The target is a DUF922 domain-containing protein from Pseudoalteromonas.

Target sequence: MKKLILLSKTSILFCLVSSSAFATPKVNINTEYYSIHGSTANELRNEMNTKSSIKQSGNTYDAYTSWFVNWRFNWNESNGLCSMMSVKSTVKVNFTLPKWENSNSAKVNLKKRWAHYYNALIAHENGHKDFGINAAKEIENRLSVLAAKNCSSLKSKANSLGKKIIDKYVVLEKKYDKNTNHGMKNGAVFP

Starting minibinder sequence: MELVLKFPLNEKTIVEIWRRDDGDYVIFFVEIDDGKGVSTSSLLVKKPFKLSDVLRLIYDIIY

Co-folded model of the target and the binder:
């Protein structure tokens, strides 16, 4: 009975310590806007089609998210072993979004329709941000436990793993857009 | 993904250009070890960029 209670307490404490608590990337977010003007849904759609500079694979998109991961590590050499001492990361996130400049003069029903779309658009772009943050978290977590017999091998192993993790999250991010049709399945479609 | 090009940018930084299986590029800027650690930055470059366009982009980022 007491041993089972102790194991339960140990499990709770382990969950509080062992989870993503070790990984805390520094996140810097910048948002850029392109201006659109319109008093009808068709005008706003046409403005986004013409004013957006976001071109990918022959398509124009309403919004874009980029993320840029930097990771840094140093090591400690002791007792014939080179071990990770510190792994830190920074994620730079850049959003590009439409800004409806004359929305205050628009009819209530158009504003409501726009808000529904825009909220879904923002939610979708935050999903892109989360892939960058999660890549950085996985890099911090997985590189932090590395060791090797010499520091040259440790550096090579760490950089190889970091690059592999970046590629993994780029793949996952592309699947996200495919599975959601760039957010349109979740309401990021206007009109 | 496979390494396409690797060159020293300056005394401290190596640039690595990798081509992903989907045809996009990833650029890594690897700070050369000076005994204080290693720093790596990643940048995804989407097609239709050619390698020469990727090199031009790297120049623009640095300067």

All structures and binding effects described here are computed predictions, and none has been measured.

Q: What does K36->L, in a binder loop, do to the starting design?

A: Predicted affinity is essentially unchanged. The lysine only grazes target N74, and leucine only grazes target R72 and N74, so there seems to be little to gain or lose. The starting design remains the parent sequence, on which the next mutant is built.

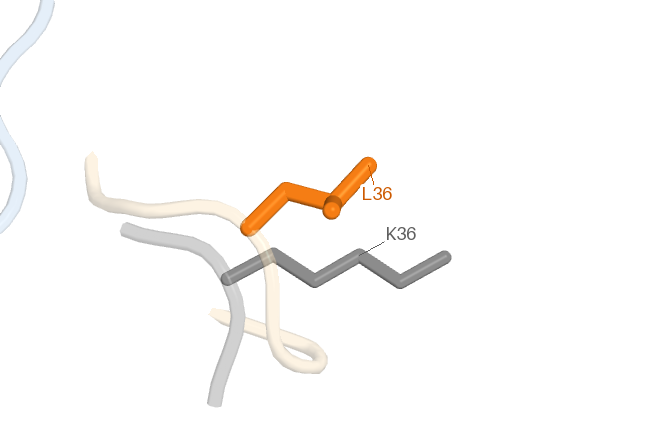
K36->L, with no target residue near enough to draw; in close-ups the old side chain is gray, the new one orange and target residues blue. Throughout, dashed lines are the polar contacts of just the one model drawn; the text goes by what most predictions agree on, which may be fewer bonds.

Q: How does V38->A, in the binder's fourth strand, compare?

A: Predicted affinity holds about level. Valine rests against target F73, W75 and K155, while the smaller alanine reaches only F73. Both make a main-chain hydrogen bond with F73, which may explain why trimming the side chain is tolerated. The edit is not kept.

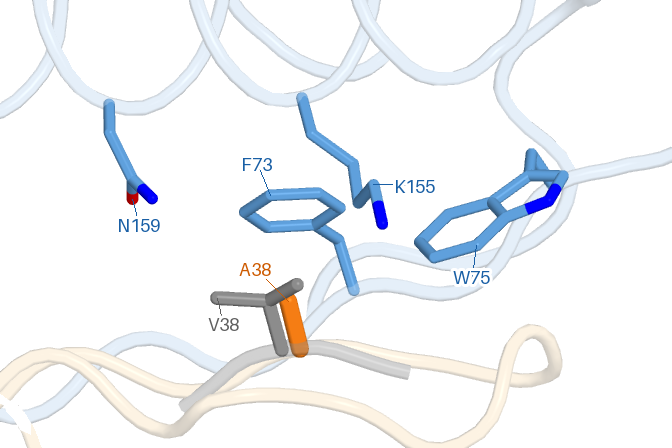
V38->A beside target F73, W75, K155 and N159.

Q: What happens when V38->I is combined with F49->Y in a binder loop?

A: Predicted affinity increases. Isoleucine retains valine's main-chain bond and its packing against target F73, W75 and K155, and its extra carbon may fill this largely aromatic patch better. Binder position 49 has no lasting target contact with either ring. Elsewhere, binder K46 gains a salt bridge to target E173. This mutant cannot divide the credit between its edits, and both enter the parent sequence.

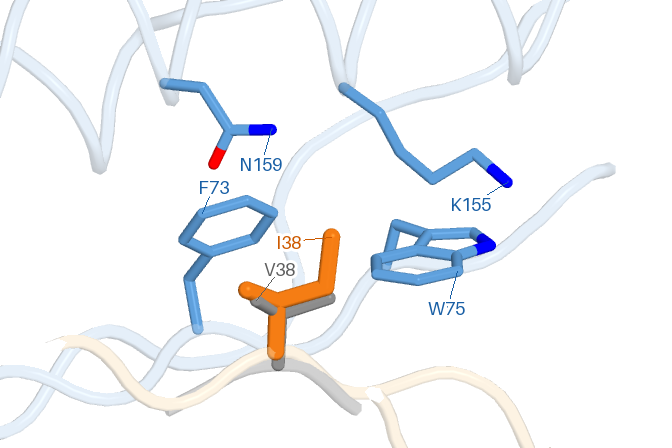
V38->I beside target F73, W75, K155 and N159.

Q: What is the effect of Y25->F in the binder's third strand?

A: The mutant shows an increase in predicted affinity. Neither ring stays in touch with the target, so the contacts offer no explanation. Removing the hydroxyl might affect how the binder's own sheet packs. F25 joins the parent sequence.

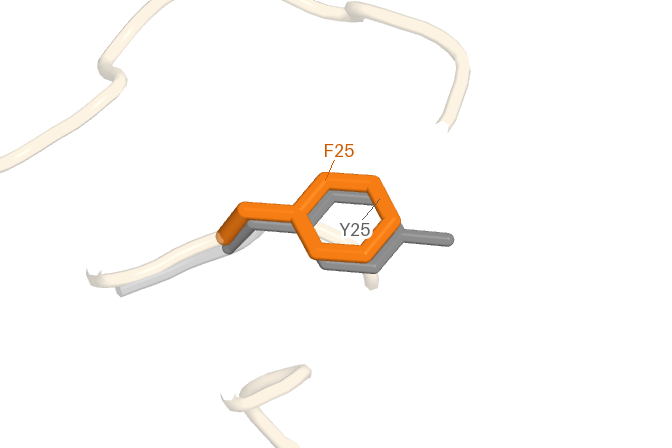
Y25->F, with no target residue near enough to draw.

Q: How does the binder respond to G37->A, in the loop before its fourth strand?

A: Predicted affinity decreases. Like glycine, alanine merely brushes target R72 through W75. However, binder K36 loses a backbone hydrogen bond to target N74, binder L44 leaves target W67, and the bridge from binder K46 to target E173 breaks. New contacts, including one from binder T40 to target N159, evidently do not compensate. The loop may favor a backbone shape that comes easily to glycine, which stays.

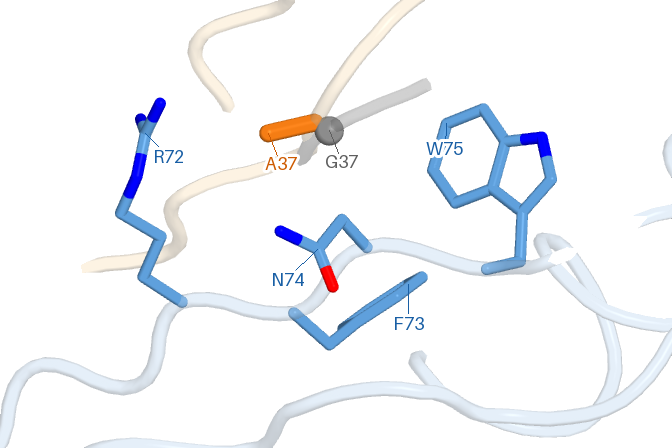
G37->A beside target R72, F73, N74 and W75.

Q: And G37->R at the same position?

A: This edit also decreases predicted affinity. Despite its length, arginine only skims the same target residues, and binder K36 again loses its bond to target N74. The same loss with such different side chains suggests a disturbed loop backbone. The parent sequence keeps glycine.

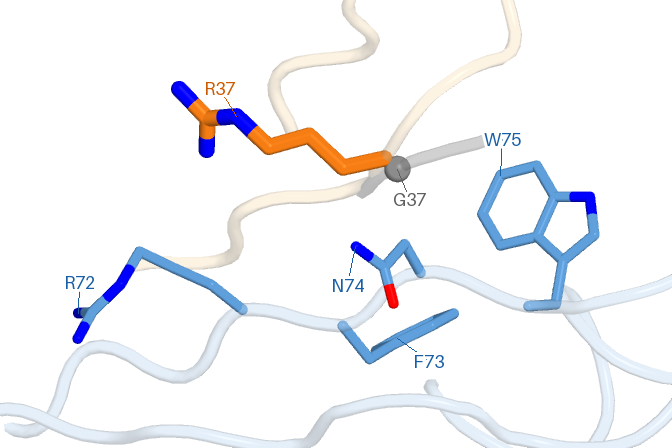
G37->R beside target R72, F73, N74 and W75.

Q: What follows from L57->K in the binder's helix?

A: A decrease in predicted affinity follows. Neither residue holds a contact with the target, but binder L44 comes away from target W67. Replacing a hydrophobic side chain with a charged one may unsettle the helix against the sheet, reaching the interface indirectly. L57 is retained.

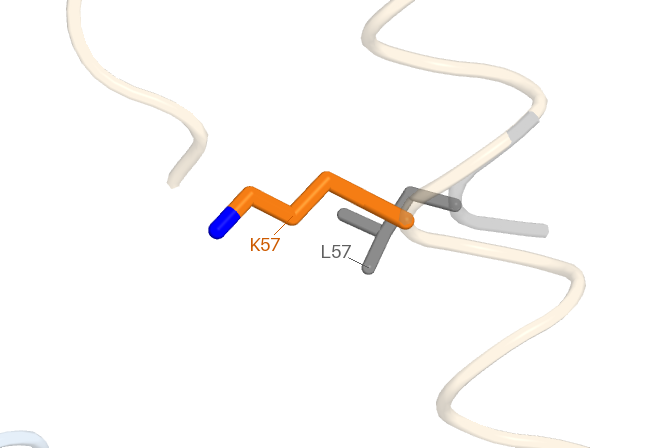
L57->K, with no target residue near enough to draw.

Q: What does Y49->F, which restores the starting residue, do?

A: Predicted affinity decreases. Binder position 49 still lies clear of the target, though the packing of binder L44 against target W67 disappears. Because I38 remains in place, this mutant shows that the tyrosine contributes in its own right, perhaps through a hydroxyl that steadies the binder. Y49 stays.

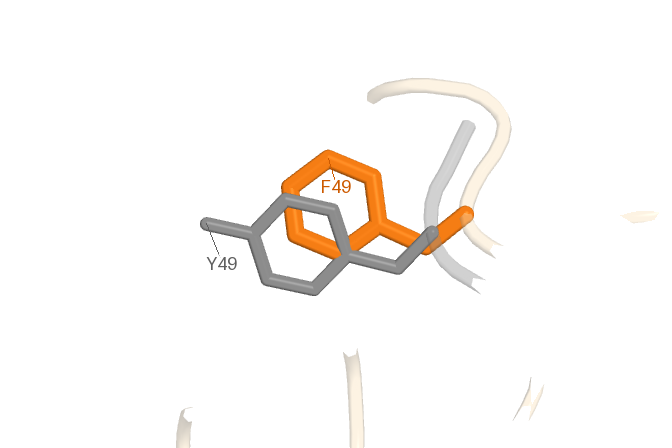
Y49->F, with no target residue near enough to draw.

Q: How does S42->R, in the binder's fourth strand, fare?

A: Predicted affinity decreases sharply. Serine bonds to the backbone of target V69 through both its main chain and its hydroxyl, and sits against target I166. Arginine keeps the main-chain bond and the I166 contact, but redirects its side chain to target W67. Binder S41 loses its hydrogen bond to target N70, and binder K36 and L44 lose contacts too. A long, charged residue probably fits poorly where serine tucks between the target's strand and helix. The edit is discarded.

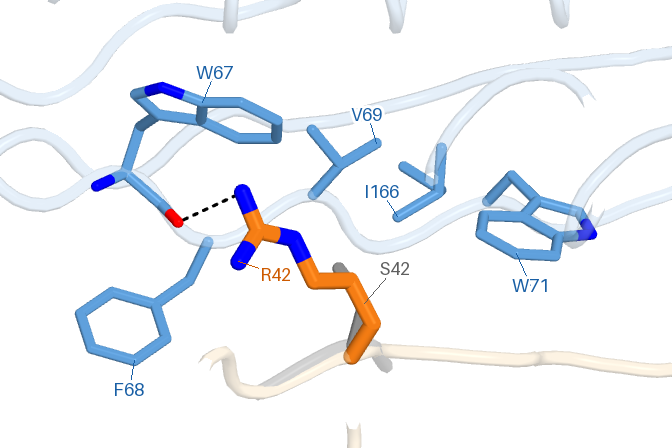
S42->R among target W67, F68, V69, W71 and I166.

Q: What comes of pairing R20->Y, in the binder's second strand, with K36->W?

A: There is no appreciable change in predicted affinity. Tyrosine trades arginine's salt bridge with target D167 for a hydrogen bond, lies against target D167, V170 and K174, and removes a positive charge from beside K174. In this parent sequence, K36 packs against target W75 and bonds to its backbone; tryptophan loses that hold but keeps the bond to target N74. Gains and losses may cancel, and neither edit is adopted.

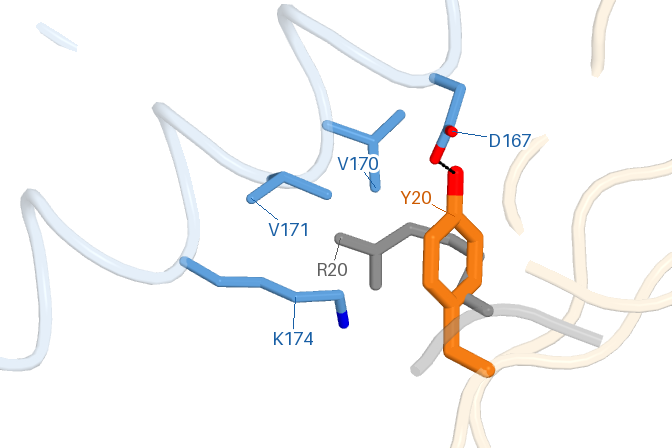
R20->Y near target D167, V170, V171 and K174, with the old binder overlaid on the new pose.

Q: What is the result of F28->Y, in the binder's third strand, together with I38->A?

A: The result is a large decrease in predicted affinity. F28 nestles against target W71, K163 and I166. Tyrosine loses I166 and hydrogen bonds to the backbone of K163, while binder M1 and W18 leave that lysine. A38 keeps the same partners as isoleucine. Since alanine was tolerated there earlier, suspicion falls on a polar hydroxyl entering a hydrophobic site, although F28->Y is not tested alone. Both edits are dropped.

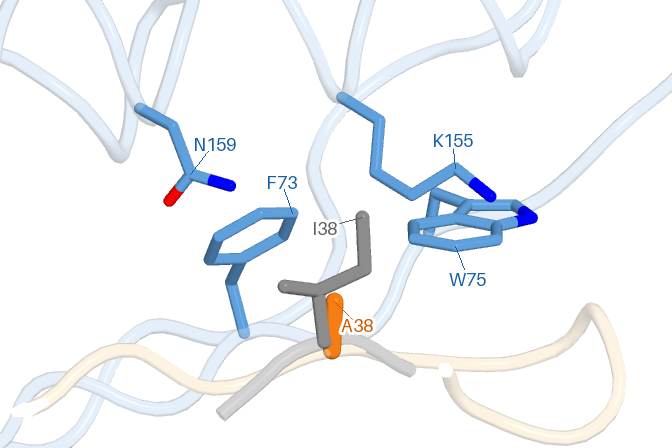
I38->A beside target F73, W75, K155 and N159.

Q: How does D24->P, in the loop before the binder's third strand, compare?

A: Predicted affinity stays about the same. Proline gives up aspartate's salt bridge to target K174 and finds no steady partner. The pose also adjusts: binder F29 meets target W71 and K163, while binder E16 loses its bridge to K163. The new packing may offset the lost charge pairs. The parent sequence is unchanged.

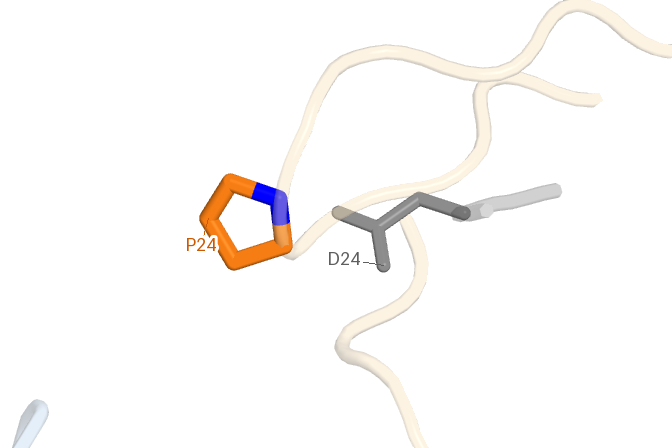
D24->P, with the old binder overlaid on the new pose and no target residue near enough to draw.

Q: What happens with F28->M and I38->V together?

A: Predicted affinity decreases steeply. The complex cannot be modelled reliably, so the new contacts are unknown. Valine served at binder position 38 in the starting design, making the loss of the ring against target W71, K163 and I166 the likelier cause, though this remains an inference. Neither edit is carried forward.

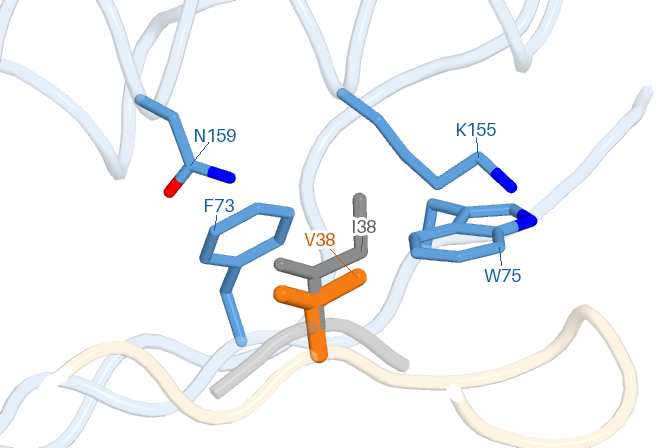
I38->V beside target F73, W75, K155 and N159.

Q: What does G23->D, in the loop before the binder's third strand, do?

A: It increases predicted affinity. Neither glycine nor aspartate makes a sustained target contact, but the surroundings rearrange. Binder F25 and I27 settle onto target V170, and binder R20 shifts its packing from V170 to target D167. Binder M1 leaves target D167, and binder E16 loses its bridge to target K163. Aspartate may reshape the turn so that the third strand presents more hydrophobic surface to the target's helix. D23 enters the parent sequence.

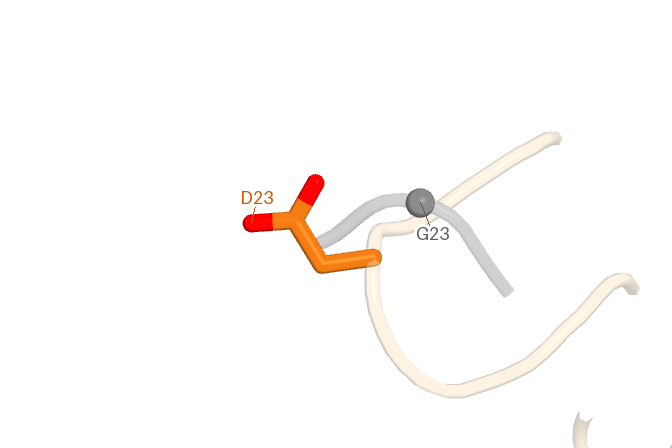
G23->D, with no target residue near enough to draw.

Q: What is the effect of D24->S, next door?

A: Predicted affinity decreases by a wide margin. Aspartate packs against target K174 and pairs with its charge, and serine does neither. The rearrangement that came with D23 also reverses, taking binder F25 and I27 off target V170. Proline lost the same salt bridge at little cost in an earlier parent sequence, so charge alone is an incomplete explanation, and the shape of the turn probably matters too. D24 stays.

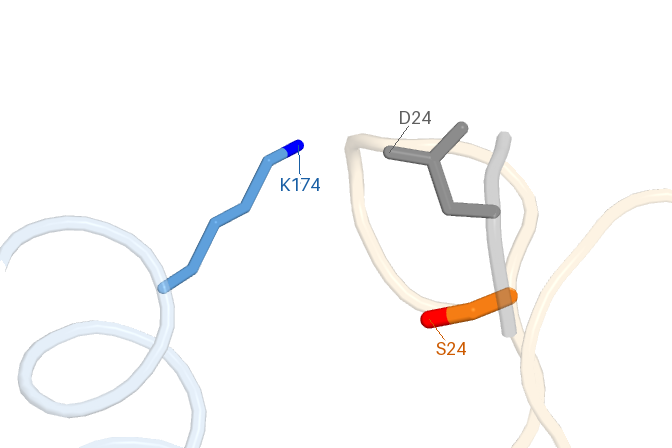
D24->S beside target K174.

Q: How does G37->N fare alongside I61->N in the binder's helix?

A: Predicted affinity is little changed. N37 adds a hydrogen bond to target N74, whereas N61 gives up isoleucine's packing against target F68. Binder L43 also leaves F68, and binder D34 and S39 lose their bonds to target R72. Asparagine adopts glycine-like backbone shapes more readily than alanine or arginine, so it may suit the loop better, but the separate effects of these edits are unknown. Neither is kept.

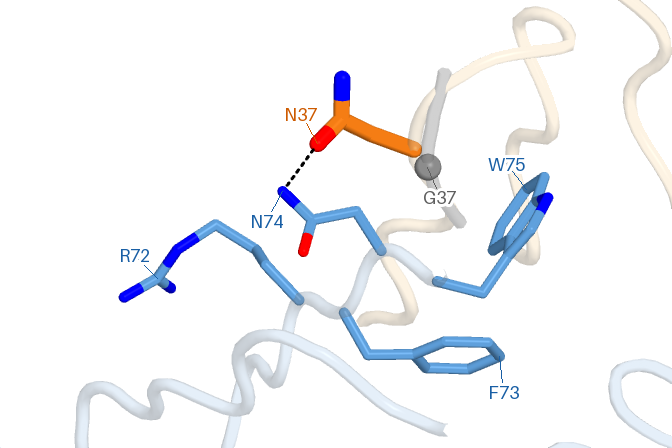
G37->N beside target R72, F73, N74 and W75.

The best design carries G23->D, Y25->F, V38->I and F49->Y. Its predicted affinity is far above that of the start, and its interface is modelled with confidence.

Final sequence: MELVLKFPLNEKTIVEIWRRDDDDFVIFFVEIDDGKGISTSSLLVKKPYKLSDVLRLIYDIIY

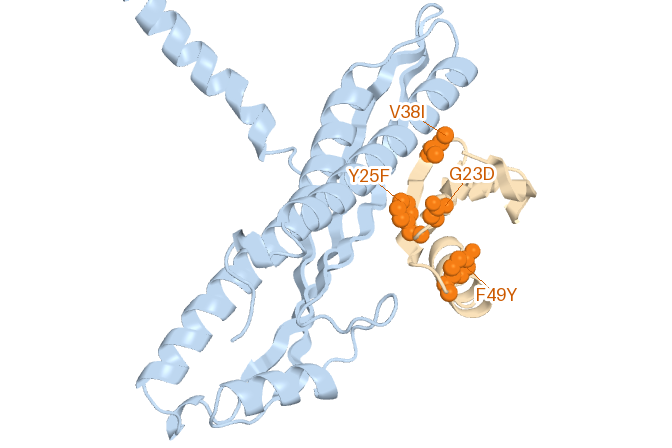
The final complex, with the target pale blue, the binder pale orange and side chains that differ from the start shown as orange spheres.

The predictions favor a binder that pairs a strand with the target's own, through main-chain bonds from binder positions 38, 40 and 42 to target F73, W71 and V69. Along that strand they favor a small hydroxyl side chain at 42 and a hydrophobic one at 38, whose exact size seems less critical. Binder L43 and I61 cover target F68.

The binder's third strand supplies a phenylalanine against target W71, K163 and I166. This is F28 at the start and F29 in the final model, which suggests that the strand has shifted. Hydrophobic binder residues F25, I27 and L44 cover target V170. Complementary charges surround this core: binder D22 and D24 meet target K174, binder R20 meets target D167, and binder E31, D33 and D34 meet target K163, K155 and R72, respectively.

Away from direct contact, the predictions favor D23, Y49 and L57 in the binder. They disfavor arginine at 42, alanine or arginine at 37, serine at 24 beside D23 and, less certainly, replacing F28.